Side-chain changes in a minibinder against a putative zinc ribbon domain-containing protein

The starting design is a 94-residue minibinder with five helices, set against a largely helical surface of a putative zinc ribbon domain-containing protein from Pseudomonadota. All structures and effects on binding are computed estimates, presumably reasonable but never measured.

Target: MYNAFMKKLLHQWELEKRRCQSCGMPLQYDPKGGGSEADGTTSGLYCSYCYDHGEFRDPHLSLDQMQARVRQLLRKRNAPWYIRAYMAHRIPTLRRWRSR

Starting design: NEEEELSPDERLFIEDIIWNAVAAGLSKKEALDIIKKMGIFDEKAAEKIVKKEYDKILKAYEEEPDEDEEPLSKEEKKERGLKTVADFWKKILN

The two are predicted to dock like this:
């Protein structure tokens, strides 16, 4: 049990090192591999659902609104409550939402 | 915030481990055992973080509305713990 669980945790962290710093989705799973920068290159920080041509698609979205949006999206996709809780509570640690 | 000997990034990683352990139905002791077995953190510093954060994270899960889900069996909880958030993102995007 623990060996398989530890392997999954390590794999998760490899993927989440490159997660969208706006919504938390791993960039590997973004069909476009990331949002576009103003010069057309692919962002290494933000996914294509959040970021386009160097700008956030919803620049006035609040932290609370992003958390609610993520919970709702995951619920529509039949995510269990513990996944929804994890993803929503992790959003404040992302670069878009950190005061740092 | 700077804490014991761990960097802010290491603290966040330990918190992510705790989130996944709670989701898998693991106790505080079991979560700490996993963190120690992973062997990538100073064990004394990691233990301090687990003691500080586990109950907060468990409370956050208890505050989530879960009334819309059927109870999971022990086998389903173990399978849940083996499925990662990354695997779920793959499912949701396809």
């Amino acid at each position: 049990m623990y060996n398989a669980f530890m392997k999954k945790l390590l794999h998760q962290w490899e993927l989440e090192k490159r997660r969208c710093q706006s919504c938390g989705m791993p960039l590997q799973y973004d069909p476009k591999g990331g949002g576009s920068e103003a010069d057309g290159t692919t962002s290494g920080l933000y996914c294509s659902y959040c970021y386009d041509h160097g700008e956030f698609r919803d620049p006035h979205l609040s932290l609370d609104q992003m958390q609610a949006r993520v919970r709702q999206l995951l619920r529509k996709r039949n995510a269990p409550w513990y996944i929804r809780a994890y993803m929503a509570h992790r959003i404040p640690t992302l670069r878009r939402w950190r005061s740092r | 915030n700077e804490e014991e000997e761990l960097s802010p990034d290491e603290r966040l990683f330990i918190e992510d481990i705790i989130w996944n352990a709670v989701a898998a139905g693991l106790s505080k002791k079991e979560a700490l055992d996993i963190i120690k077995k992973m062997g990538i953190f100073d064990e004394k510093a990691a233990e301090k973080i687990v003691k500080k954060e586990y109950d907060k994270i468990l409370k956050a899960y208890e505050e989530e509305p879960d009334e819309d889900e059927e109870p999971l069996s022990k086998e389903e909880k173990k399978e849940r713990g083996l499925k990662t958030v990354a695997d779920f993102w793959k499912k949701i995007l396809n």

Binder helices 1 and 2 cover the target's N-terminal helix from Tyr2 to Trp13, and helix 1 also reaches target Tyr86 and Arg90. Helix 3 and the loop after it lie against target Trp81 and Tyr82, while helix 5 spans the target segments around Tyr29 and Pro80.

Design 1. Predicted binding by the P8I variant surpasses that of the starting design. Binder Pro8, in helix 1, has no steady partner, whereas isoleucine rests against target Arg98. The added nonpolar contact may explain the gain, and P8I is carried forward.

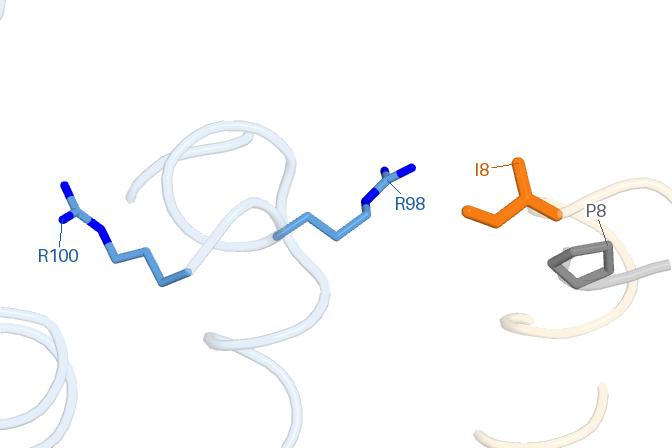
P8I near target Arg98 and Arg100, with the old side chain in gray, the new one in orange and target residues in blue. Only one of the repeated predictions is pictured each time, with dashes for its possible hydrogen bonds; a bond that most other predictions lack is treated as absent in the text.

Design 2. K78V leaves the modelled hold on the target far looser than that of the best design so far. Binder Lys78 in helix 4 lies against target Met1. Valine meets target Phe5 instead, and binder Asn20 loses its contact with that ring, suggesting that the short, branched side chain disturbs nearby packing.

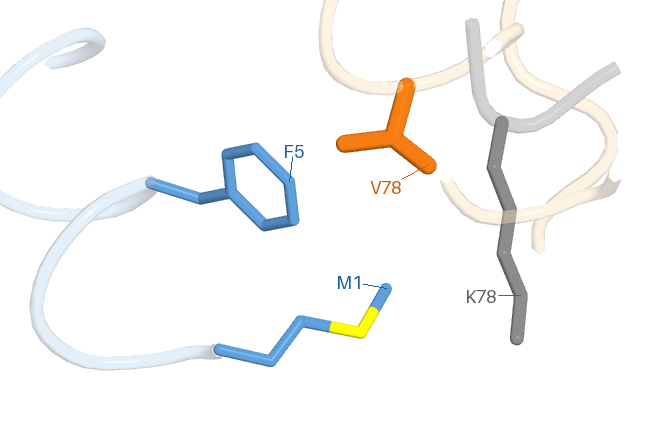
K78V with target Met1 and Phe5.

Design 3. R80E+I92H counts as a predicted loss for binding. In binder helix 4, Glu80 keeps the contact with target Tyr82 and adds hydrogen bonds to it. In helix 5, His92 only grazes target Arg77, where isoleucine provides packing and a backbone hydrogen bond. That loss may outweigh the new bonds, but the two changes are not separated.

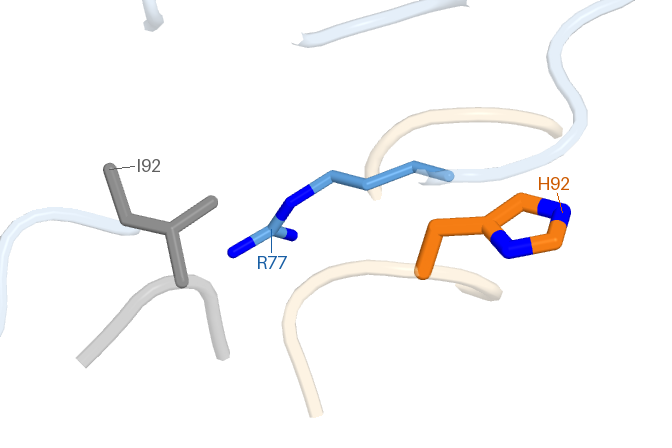
I92H beside target Arg77, with the old binder overlaid on the new pose.

Design 4. Built from the best design so far, the W89L variant is predicted to be much the weaker binder. Binder Trp89 in helix 5 touches target Gly24, Met25, Pro26, Tyr29, Leu74 and Met87. With leucine the binder cannot be placed reliably, so in this sequence it seems to depend on the broad ring.

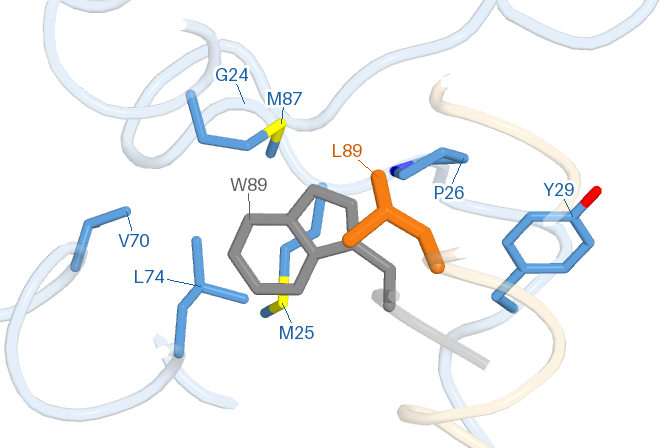
W89L among target Met25, Pro26, Tyr29, Leu74 and Met87.

Design 5. The computed affinity with I17Y falls far below that of the best design so far. Binder Ile17 in helix 1 sits against target Leu9, and tyrosine leaves the binding mode uncertain. Its larger, polar-tipped ring probably fits this aliphatic contact poorly.

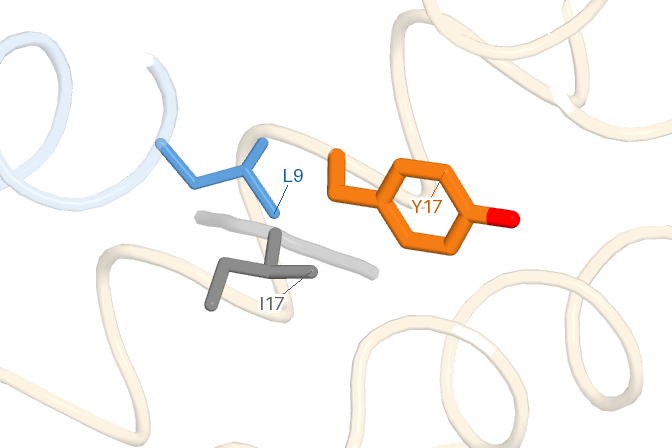
I17Y beside target Leu9.

Design 6. Predicted binding by the M38V variant trails that of the best design so far. At this helix 2 position, both side chains touch target Met6 and Leu10, so the contacts do not explain the drop. Flexible methionine may simply fill the space better.

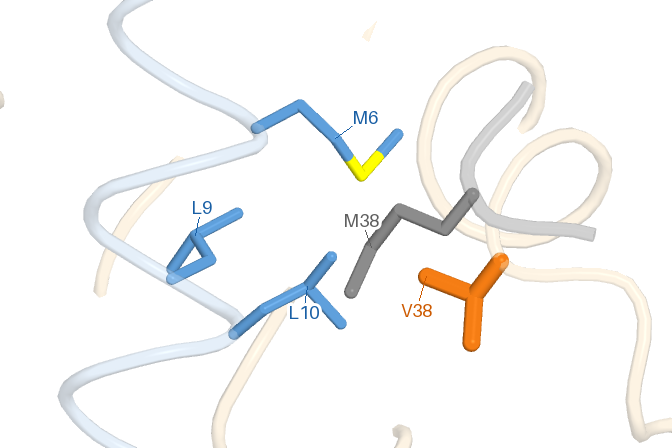
M38V with target Met6, Leu9 and Leu10.

Design 7. L12T+E64Y leaves the expected hold on the target far looser. Binder Leu12 in helix 1 touches target Thr93 and makes a backbone hydrogen bond to Arg90. Binder Glu64, in a loop, pairs with target Arg71, hydrogen-bonds to His89 and lies against Trp81 and Ala85. The variant has no dependable pose, and neither change can be blamed alone.

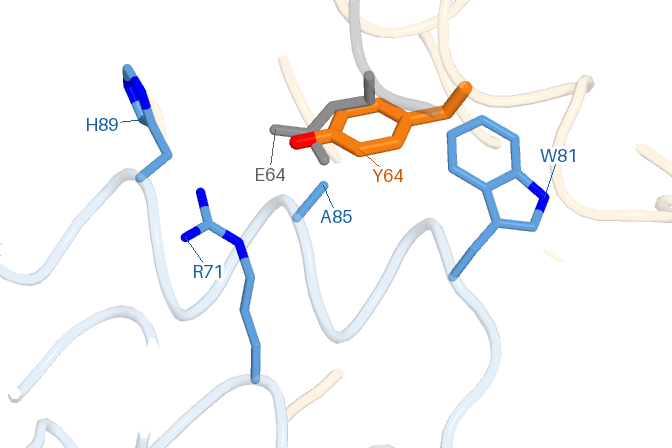
E64Y with target Arg71, Trp81, Ala85 and His89.

Design 8. A23G+K83L is a predicted setback for binding. Glycine in helix 1 removes the light contact of binder Ala23 with target Tyr82. At binder loop position 83, leucine trades a backbone hydrogen bond to target Lys8 for glancing contact with Tyr82 and Ile83. Either loss could contribute.

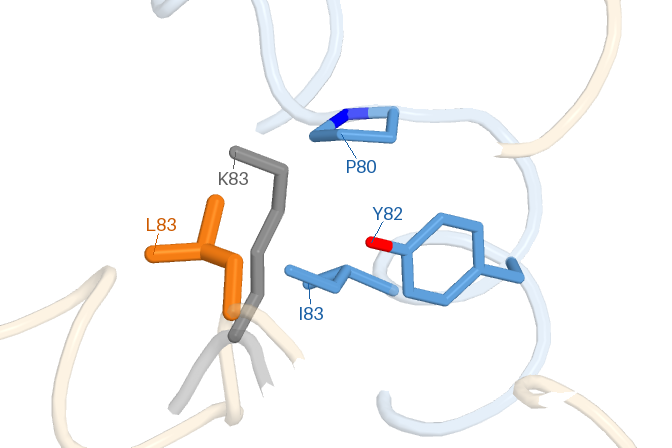
K83L near target Pro80, Tyr82 and Ile83.

Design 9. The D16E variant, made from the best design so far, is modelled as a far weaker binder. Binder Asp16 in helix 1 forms salt bridges with target Arg19 and Arg90 and a hydrogen bond with Tyr86, but also lies near the like charge of target Glu16. Glutamate yields no trustworthy placement, perhaps because its extra length worsens that repulsion or misaligns the bridges.

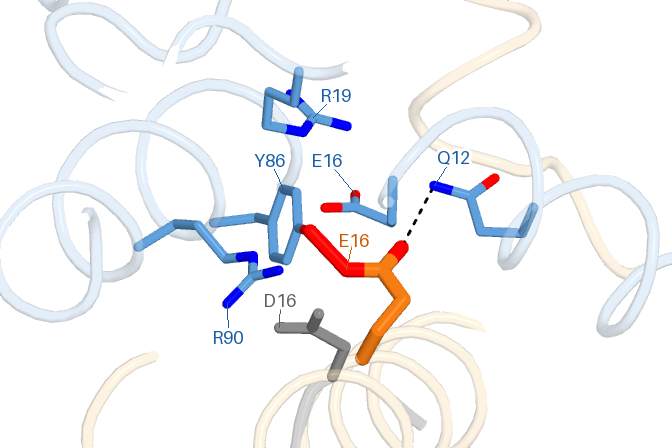
D16E among target Gln12, Glu16, Arg19, Tyr86 and Arg90.

Design 10. The affinity predicted for E64Q+R80I lags far behind that of the best design so far. Glutamine removes the charge that pairs binder Glu64 with target Arg71, and isoleucine replaces the long binder Arg80 lying against target Tyr82. No convincing complex emerges, so the cause remains unresolved.

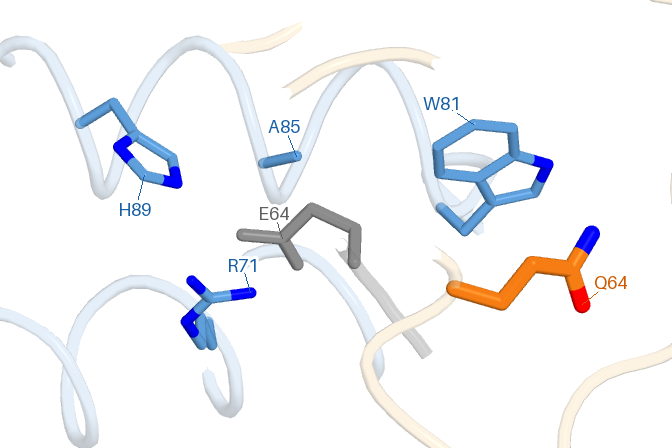
E64Q with target Arg71, Trp81, Ala85 and His89, the variant overlaid on the earlier pose.

Design 11. Modelled binding by the D16H variant surpasses that of the best design so far. Histidine gives up the aspartate's salt bridges, stays against target Tyr86 and hydrogen-bonds to Gln12, while binder Asp9 takes over the pairing with target Arg19 and Arg90. Relief of the repulsion from target Glu16 is a plausible reason. D16H is carried forward with P8I.

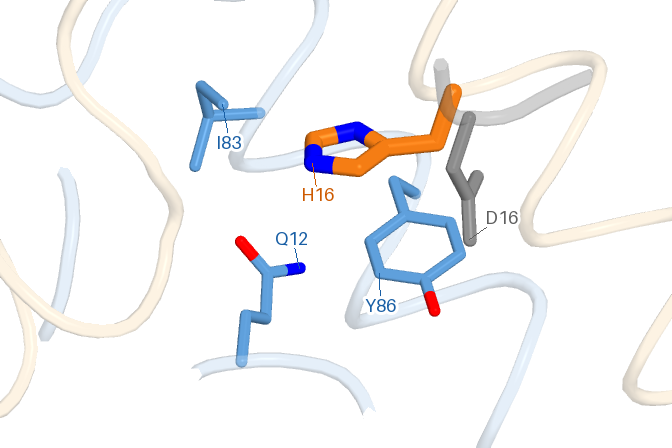
D16H with target Gln12, Ile83 and Tyr86, the old binder overlaid on the new pose.

Design 12. L82F+F88D leaves the computed hold on the target much looser. Binder position 82 in helix 4 loses its contact with target Phe5. In helix 5, binder Phe88 covers target Asn78, Ala79, Pro80 and Ile83, whereas aspartate only brushes Tyr29, Asp30 and Pro31 in a shifted pose. A small acid probably suits the original, largely nonpolar patch badly, though its effect is not isolated.

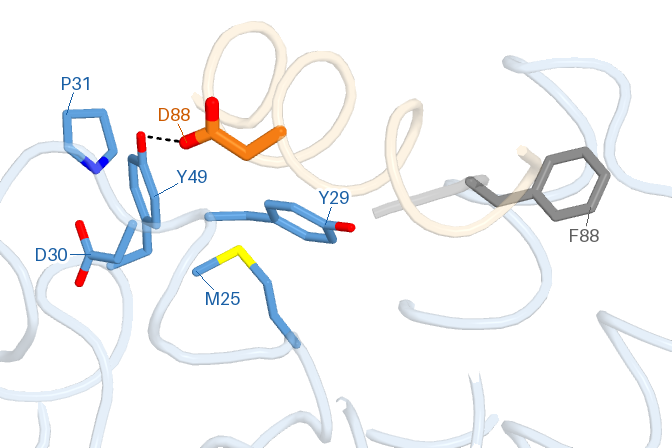
F88D near target Tyr29, Asp30 and Pro31, the old binder overlaid on the new pose.

Design 13. E15I is about neutral for predicted binding. Neither glutamate nor isoleucine at this helix 1 position makes a lasting target contact, which may explain the tolerance. The change is not kept.

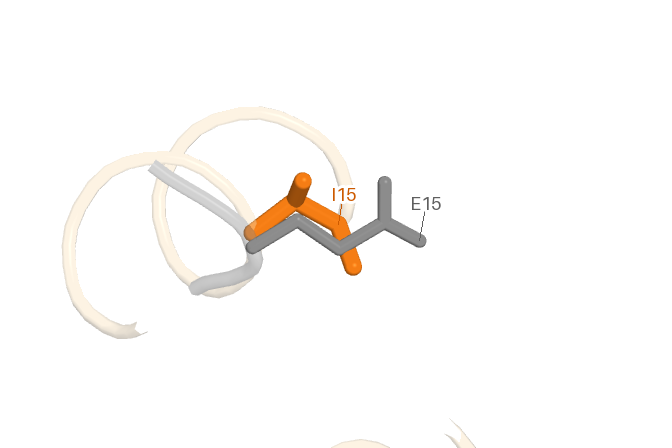
E15I, with no target residue close enough to draw.

Design 14. Derived from the best design so far, the E10L variant is expected to bind far more weakly. Binder Glu10 in helix 1 rests against target Trp13, and leucine finds no steady partner. Binder Asp9 also loses both salt bridges, suggesting that the effect spreads along the helix.

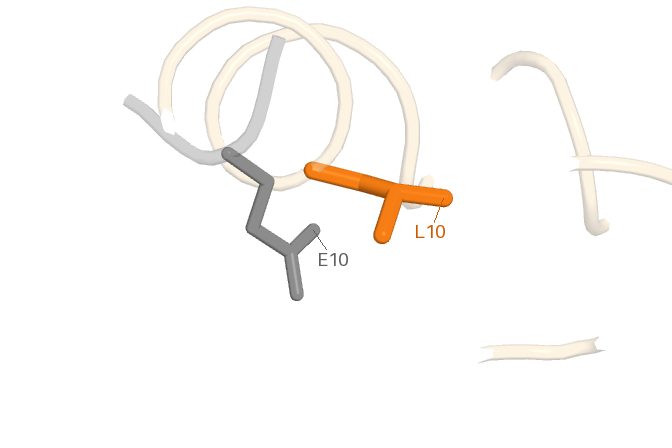
E10L, the old binder overlaid on the new pose, with no target residue in drawing range.

Design 15. The modelled affinity with A23V+R80F trails that of the best design so far by a wide margin. Binder Val23 still touches target Tyr82, while binder position 80 moves from target Pro80 to Tyr82 and Ile83. Binder Thr84 loses its contacts with target Leu9 and Gln12. Crowding around Tyr82 is possible, but the share of each change is unknown.

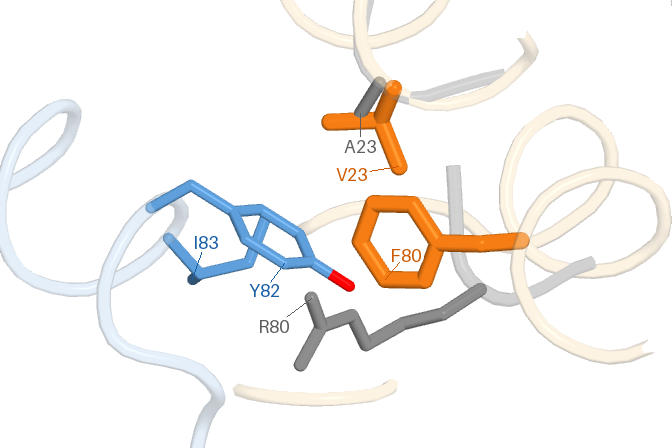
A23V+R80F with target Tyr82 and Ile83, the old binder overlaid on the new pose.

Design 16. Predicted binding by the F41L variant falls far short of the best design so far. Binder Phe41, in the loop after helix 2, lies against target Trp13, and leucine does not keep that contact. Binder Glu10 also leaves Trp13, and binder Asp9 loses its salt bridges. The aromatic pairing may hold this region in register.

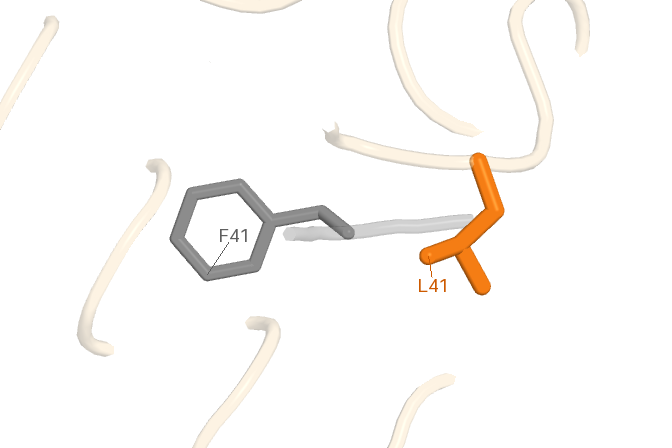
F41L, the old binder overlaid on the new pose, with no target residue near enough to show.

Design 17. E64N leaves the predicted hold on the target about as it was. In the best design so far, binder Glu64 only leans on target Trp81, and asparagine makes a backbone hydrogen bond to the same residue. The exchange appears even and is not kept.

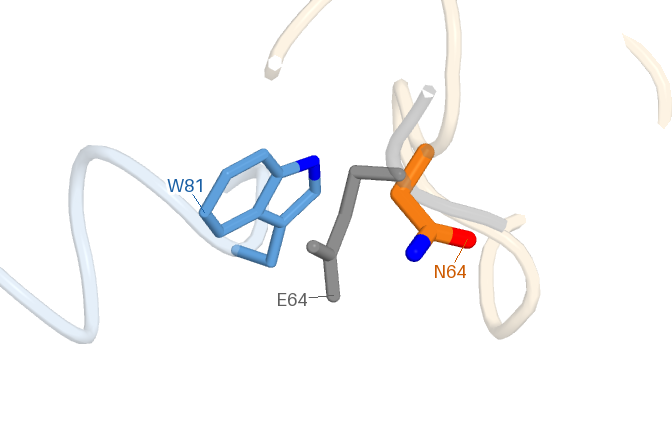
E64N beside target Trp81.

Design 18. D9Q+G81Y is a large predicted loss for binding. Binder Gln9 in helix 1 touches target Trp13 and Lys17 in place of the salt bridges to Arg19 and Arg90. In helix 4, binder Tyr81 presses on target Phe5, which glycine only skims, and the pose shifts. Lost charge, added bulk or both could be responsible.

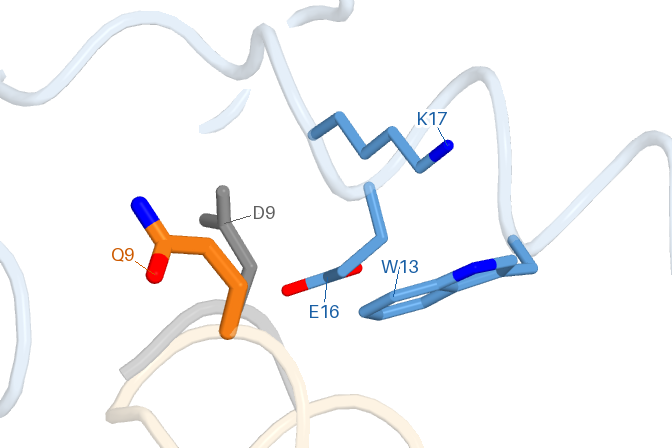
D9Q with target Trp13, Glu16 and Lys17, the old binder overlaid on the new pose.

Design 19. Built from the best design so far, the F88W+W89L variant is predicted to be the stronger binder. Binder Trp88 covers the same target residues as phenylalanine: Asn78, Ala79, Pro80 and Ile83. Binder Leu89 keeps only target Pro26 and Tyr29, while binder Val85 gains contact with target Tyr86 and binder Ala86 a backbone hydrogen bond to target Gln12. W89L alone fares badly in design 4, so the larger ring at 88 may compensate, although D16H is now present too. Both changes are kept.

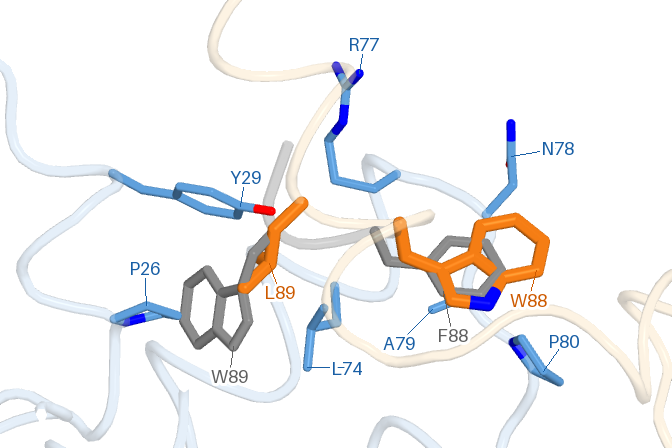
F88W+W89L with target Pro26, Tyr29, Asn78, Ala79 and Pro80.

The best design overall is design 19, carrying P8I+D16H+F88W+W89L. It is predicted to bind far better than the starting design, with a confidently modelled interface.

Final design: NEEEELSIDERLFIEHIIWNAVAAGLSKKEALDIIKKMGIFDEKAAEKIVKKEYDKILKAYEEEPDEDEEPLSKEEKKERGLKTVADWLKKILN

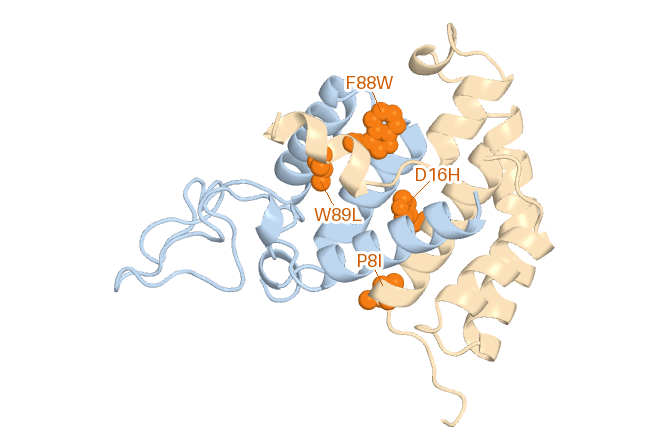
The final complex, with the target in pale blue, the binder in pale orange and side chains that differ from the start as orange spheres.

The predictions favor close, mostly nonpolar packing along the target's N-terminal helix: binder Ile17 on target Leu9, binder Met38 on target Met6 and Leu10, and binder Phe41 and Glu10 on target Trp13. In binder helix 1 they prefer isoleucine at 8 and histidine over an acid at 16, with Asp9 retained opposite target Arg19. In helix 5 they favor a large aromatic at 88 over the target patch around Pro80, and accept leucine at 89 when Trp88 and His16 accompany it. Binder positions 15 and 64 tolerate isoleucine and asparagine, respectively.

The predictions disfavor tyrosine at binder position 17, valine at 38 or 78, leucine at 10 or 41, and a longer acid at 16. Placing an acid at 88 or removing the charge at 9 also looks unfavorable, although that evidence comes only from paired changes.